A phenylalanine, its aromatic ring presented on a helix, was the most distinctive residue of the site examined on the DH domain of human Rho guanine nucleotide exchange factor 15. Every structure and binding effect described here was computed, not measured.

The target sequence was: RMQESLFEVVTSEASYLRSLRLLTDTFVLSQALRDTLTPRDHHTLFSNVQRVQGVSERFLATLLSRVRSSPHISDLCDVVHAHAVGPFSVYVDYVRNQQYQEETYSRLMDTNVRFSAELRRLQSLPKCERLPLPSFLLLPFQRITRLRMLLQNILRQTEEGSSRQENAQKALGAVSKIIERCSAE

The starting nanobody was: QVQLVESGGGMVQPGGSLRLSCAASGFTFSKSSMSWVRRAPGKGPEWVSYIQRDGDFSLYADSVKGRFTISRDNAKNTLYLQMNSLKPEDTALYYCARGLKLSPSRLYWGQGTQVTVSS

Computed backbone of the complex, before any changes:
Amino acid sequence: RMQESLFEVVTSEASYLRSLRLLTDTFVLSQALRDTLTPRDHHTLFSNVQRVQGVSERFLATLLSRVRSSPHISDLCDVVHAHAVGPFSVYVDYVRNQQYQEETYSRLMDTNVRFSAELRRLQSLPKCERLPLPSFLLLPFQRITRLRMLLQNILRQTEEGSSRQENAQKALGAVSKIIERCSAE
Amino acid sequence: QVQLVESGGGMVQPGGSLRLSCAASGFTFSKSSMSWVRRAPGKGPEWVSYIQRDGDFSLYADSVKGRFTISRDNAKNTLYLQMNSLKPEDTALYYCARGLKLSPSRLYWGQGTQVTVSS
Repeated sequence: RMQESLFEVVTSEASYLRSLRLLTDTFVLSQALRDTLTPRDHHTLFSNVQRVQGVSERFLATLLSRVRSSPHISDLCDVVHAHAVGPFSVYVDYVRNQQYQEETYSRLMDTNVRFSAELRRLQSLPKCERLPLPSFLLLPFQRITRLRMLLQNILRQTEEGSSRQENAQKALGAVSKIIERCSAE
Repeated sequence: QVQLVESGGGMVQPGGSLRLSCAASGFTFSKSSMSWVRRAPGKGPEWVSYIQRDGDFSLYADSVKGRFTISRDNAKNTLYLQMNSLKPEDTALYYCARGLKLSPSRLYWGQGTQVTVSS
């Protein structure tokens, strides 16, 4: 149903942002964890995730503004498209650097006892719900692929020739382009 | 040089199961995360699943979650994909890849392994 599919874009973004904030507040901004790392390793491990969080915050705020003004959502794909052609470029940078994040994480776990000890302590906090740091670092990758799936679902439910169909096609095309750019060298 | 060789595909009826294998060489398999990617007829690559180097964390595309299970045997340098409750939409060439790739440009450009689900 169209209304449920539109609401899922909003609710899934809110859930994603909550998880990004947890990653940032617990790990990225931890002085104790930072003290175990060189500035270079900290930068490589976390990449531009704070910029990704900021884009998610702006995107969600715009979605919520549209939803708050009416109990019936007319469309959200124009909002998605507007972000996909500009601000979502941060996802390209993040995903392209994912292999360096993984390599750095693995090396630190193998060779940096202070880092691994502090990381285990942070991961044991109840707010982390037993999820390891790598699962949080994969969130932006997961989000952009899920957003494409949600847009495909919306497009299938639009009427032929409608403005909703056009907006869904544009949004899906733009998000698909982001995903293609993530894979380019 | 990195080599990835997929096998285990075939024809099955909807609801059936298959287990894919990927034999890896030319890199330290136990230190690399791995993915499965598929390409349906007339479509671009679609990421399917990901597994960390030690197997402790896995991630799945929404379209396969609950039906597919990725696993690895680091002693045998082999990656697996157990596919249950197969649907016609799962019909594709399946490839394995190093790392997390949405549409990896460095995928092994060999044959892949064909999975065909037909009723």

Residues were numbered sequentially along each chain. That phenylalanine, target F141, met binder W47 from the framework and L100 and L102 from CDR3, while CDR1 and CDR2 reached the target's acidic E102 and D110.

The first step changed Y to R at position 50, which lay against target L138, and P to L at position 104, which grazed target S183. Computed against the starting design, the pair was negative for binding. No reliable pose emerged, although a charge would plausibly suit the neighbouring leucine less than a ring.

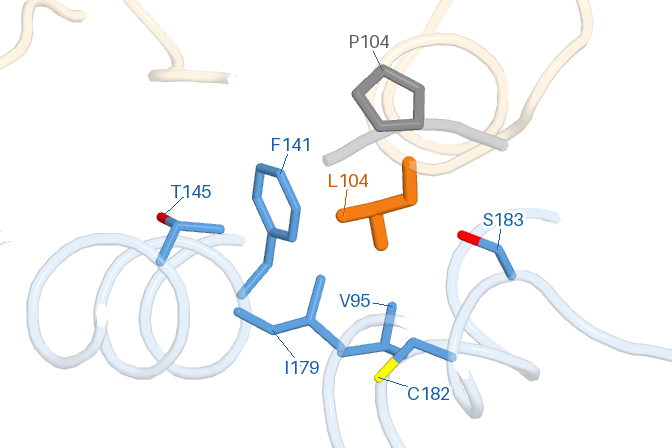
P to L at position 104 near target F141, I179 and S183, with the old binder overlaid on the new pose (old side chain gray, new orange, target residues blue). Only one of the repeated predictions is pictured each time, with dashes for its possible hydrogen bonds; some don't hold up in repeat predictions, and the text doesn't count them.

Step two changed K to R at position 31, salt-bridged to target D110, and S to L at position 105, which had no lasting contact. With these substitutions, predicted binding went down. The pose was uncertain, leaving the loss unexplained.

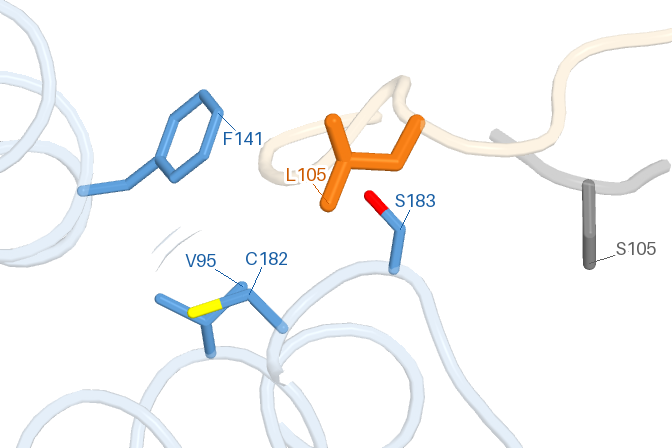
S to L at position 105, overlaid, with target V95, F141, C182 and S183.

Step three changed S to T at position 103, whose backbone hydrogen-bonded to target S183, and P to Q at position 104, which brushed that serine. The variant was predicted to bind about as before and was not kept. Threonine added a hydrogen bond to S183, binder S105 touched it too, and binder R106 paired with target E185, all without evident benefit.

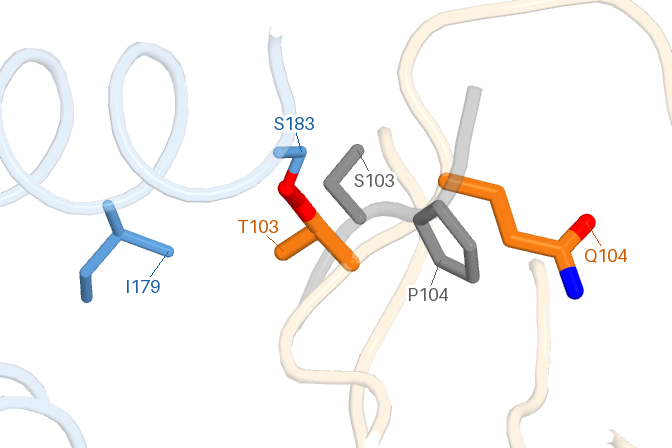
S to T at position 103 and P to Q at position 104, with target I179 and S183.

Step four changed R to V at position 53, salt-bridged to target D110, and L to I at position 102, which rested on target F141 and C182. Relative to the start, the computed effect on binding was negative. No dependable pose was found; losing the charge pair was one possible cause.

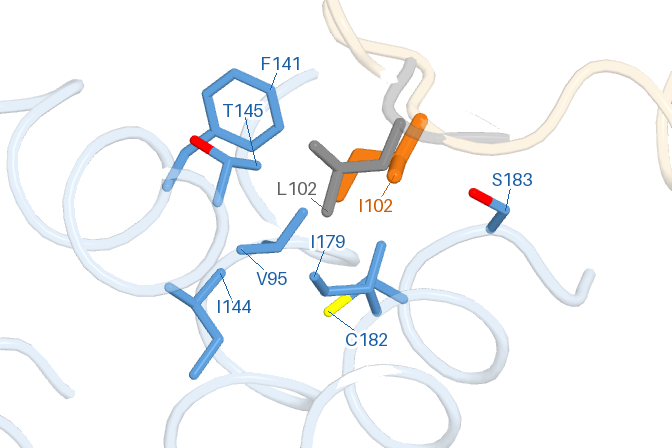
L to I at position 102, with target F141, I179 and C182.

Step five changed Y to W at position 50, beside target L138, and R to S at position 53, the partner of target D110. When both were made, predicted binding fell. The geometry was unresolved, and either the larger ring or the missing charge could have been responsible.

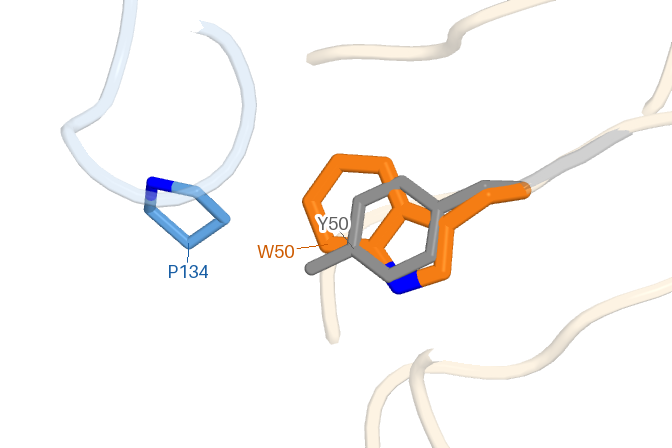
Y to W at position 50, overlaid, with target P134.

Step six changed S to G at position 33, hydrogen-bonded to target E102, and R to K at position 106, which lacked a stable partner. This binder was expected to hold about as tightly as the start, which remained the current lead. The serine's bond may have been dispensable, though the pose was doubtful.

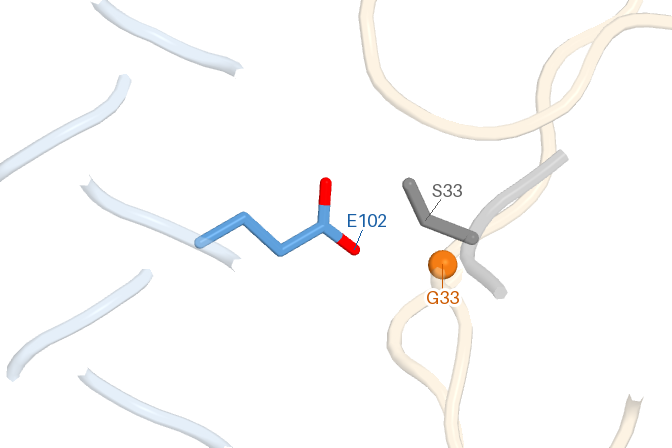
S to G at position 33, with target E102.

Step seven changed Y to R at position 50 and L to S at position 102, replacing residues that touched target L138 and target F141 and C182, respectively. The computed result was strongly negative for binding. No trustworthy pose was obtained, but making two nonpolar contacts polar probably removed favourable burial.

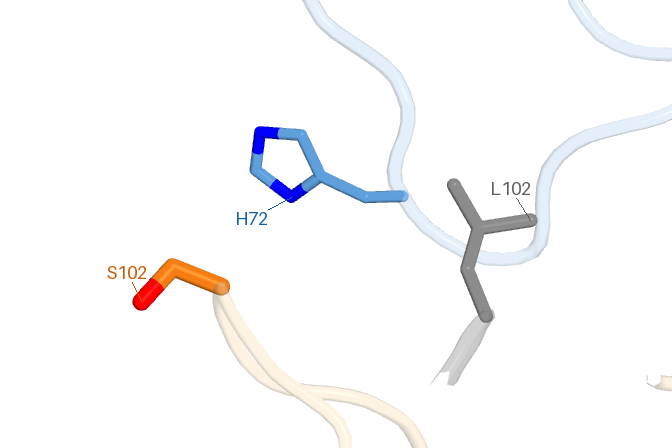
L to S at position 102, overlaid, with target H72.

Step eight changed R to Y at position 53, opposite target D110, and L to W at position 102, against target F141 and C182. With both aromatics in place, predicted binding dropped. Lost charge and crowding were both plausible, and the uncertain pose could not distinguish them.

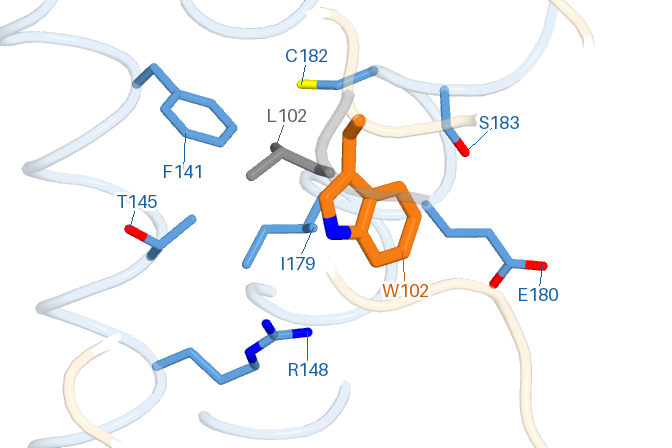
L to W at position 102, with target F141, T145, R148 and I179.

Step nine changed Q to L at position 52, which lay on target P134, and L to I at position 102, on target F141 and C182. The variant was predicted to bind more tightly and became the current lead. L52 kept the proline contact, probably matching that nonpolar ring better, while I102 additionally reached target V95 and S183. Because isoleucine had also appeared in step four, the difference between those outcomes pointed to positions 52 and 53.

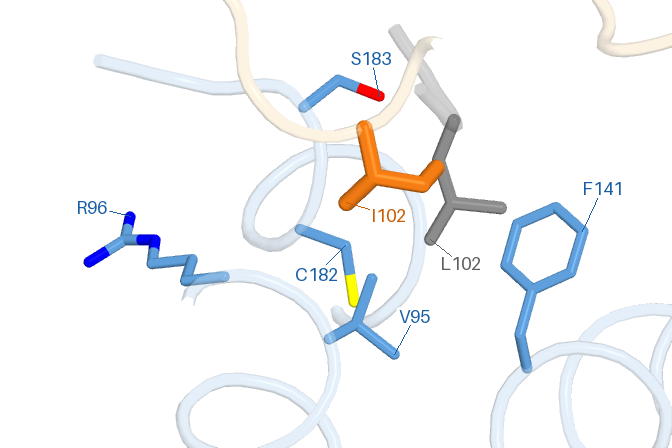
L to I at position 102, overlaid, with target V95, F141, C182 and S183.

Step ten changed L to M at position 100, then touching target Q98 and F141, and I to V at position 102, touching target V95, F141, C182 and S183. Computed against the current lead, the pair was unfavourable for binding. Methionine traded target Q98 for L138, and the shorter valine lost V95 and C182, suggesting a less completely filled surface.

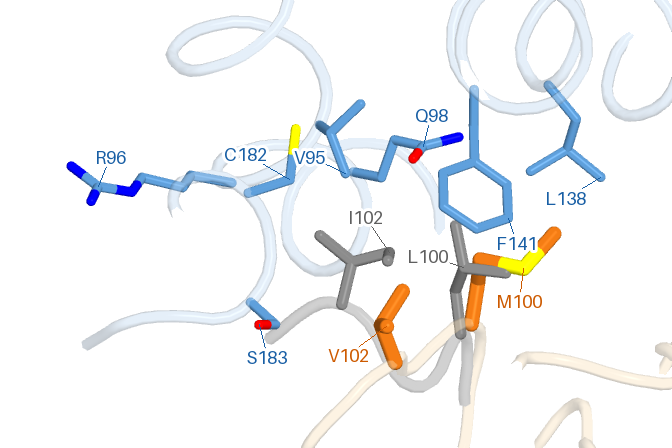
L to M at position 100 and I to V at position 102, with target V95, Q98, L138 and F141.

Step eleven changed D to K at position 54 and S to A at position 103, neither of which held a steady contact in the current lead. Predicted binding went up, and both were carried forward. In a shifted pose, K54 formed a salt bridge with target D110, and the A103 backbone hydrogen-bonded to target S183. Binder R53 switched from D110 to target E102, which gained contact with binder L52 but lost its bond to S33. Reversing a negative charge near this acidic patch probably helped, although alanine's share was not isolated.

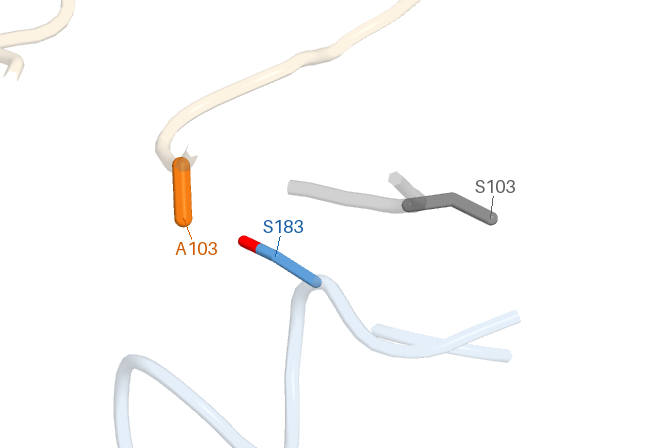
S to A at position 103, overlaid, with target S183.

Step twelve changed L to M at position 52, against target E102 and P134, and I to L at position 102, now against target F141 and I179. The resulting binder was modelled as gripping more tightly and became the current lead. M52 retained both contacts, while L102 added target T145, C182 and a backbone hydrogen bond to S183. Binder R53 gained a backbone hydrogen bond to target E102, and binder L59 reached F141. Leucine's branching may have fitted the shifted pose better, though methionine could also have contributed.

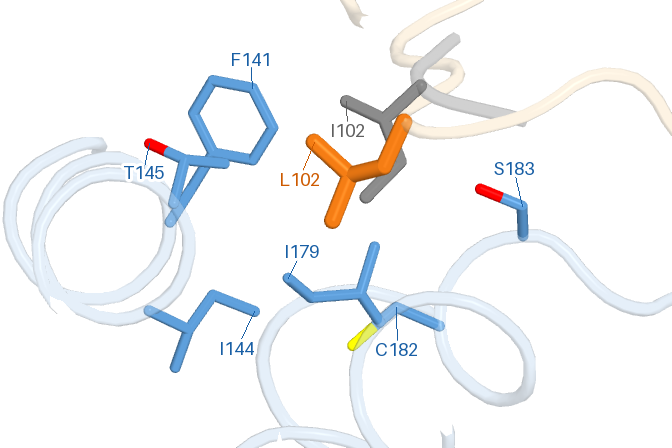
I to L at position 102, with target F141, T145, I179 and C182.

Step thirteen changed K to N at position 54, paired with target D110, and L to S at position 107, which had no persistent contact. Against the current lead, the computed effect on binding was negative. Neither new residue engaged the target, and binder M52 and R53 lost contacts around target E102, consistent with lysine having anchored CDR2. Binder K43 also approached the like-charged target R156.

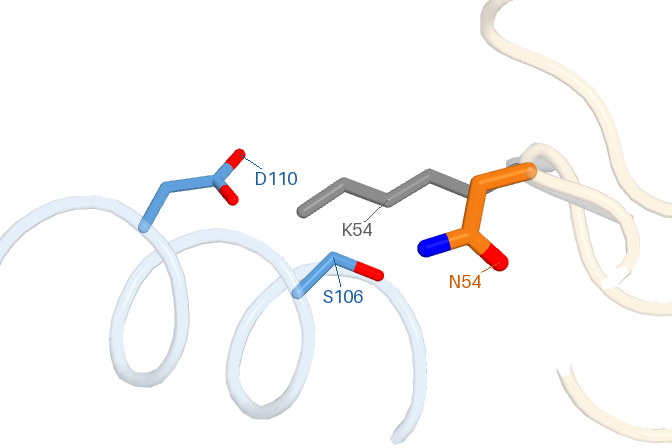
K to N at position 54, with target S106 and D110.

Step fourteen changed F to W at position 57, which covered target P132, P134, S135 and L138, and L to S at position 102, seated among target F141, T145, I179 and C182. With these substitutions, predicted binding fell sharply. Tryptophan lost L138, and serine hydrogen-bonded to target S183 and the I179 backbone but gave up leucine's packing. Polar bonds apparently could not replace nonpolar burial, in keeping with step seven.

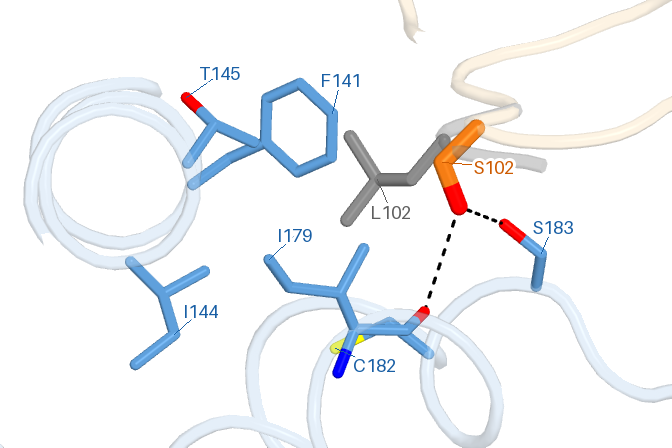
L to S at position 102, with target F141, I179 and S183.

The best design came from step twelve and had a confidently modelled interface. With M52, K54 and A103 as its net substitutions, it was predicted to bind far better than the start: QVQLVESGGGMVQPGGSLRLSCAASGFTFSKSSMSWVRRAPGKGPEWVSYIMRKGDFSLYADSVKGRFTISRDNAKNTLYLQMNSLKPEDTALYYCARGLKLAPSRLYWGQGTQVTVSS

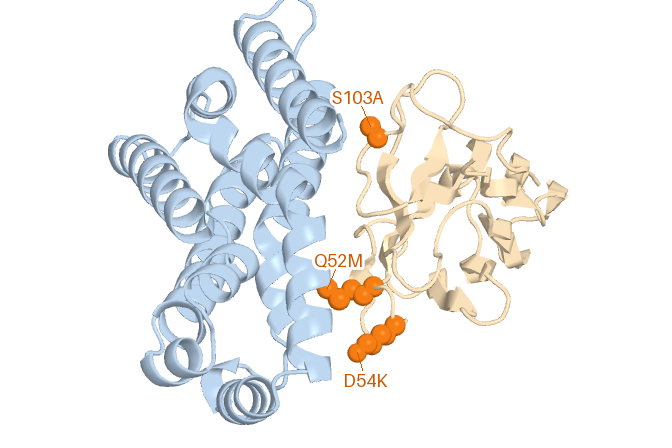
The final complex, with the target pale blue, the binder pale orange and side chains differing from the start as orange spheres.

Overall, the predictions favoured a nonpolar collar around target F141, formed by binder W47, L59, L100 and a leucine-sized side chain at position 102, with the CDR3 backbone bonding to target S183. In CDR2 they favoured Y50 and F57 against target L138, a nonpolar residue at position 52 over target P134, and positive charges at positions 53 and 54 facing target E102 and D110. They disfavoured variants that replaced Y50 or R53, neutralised K54, or placed serine, valine or tryptophan at position 102, although paired substitutions left each individual preference an inference.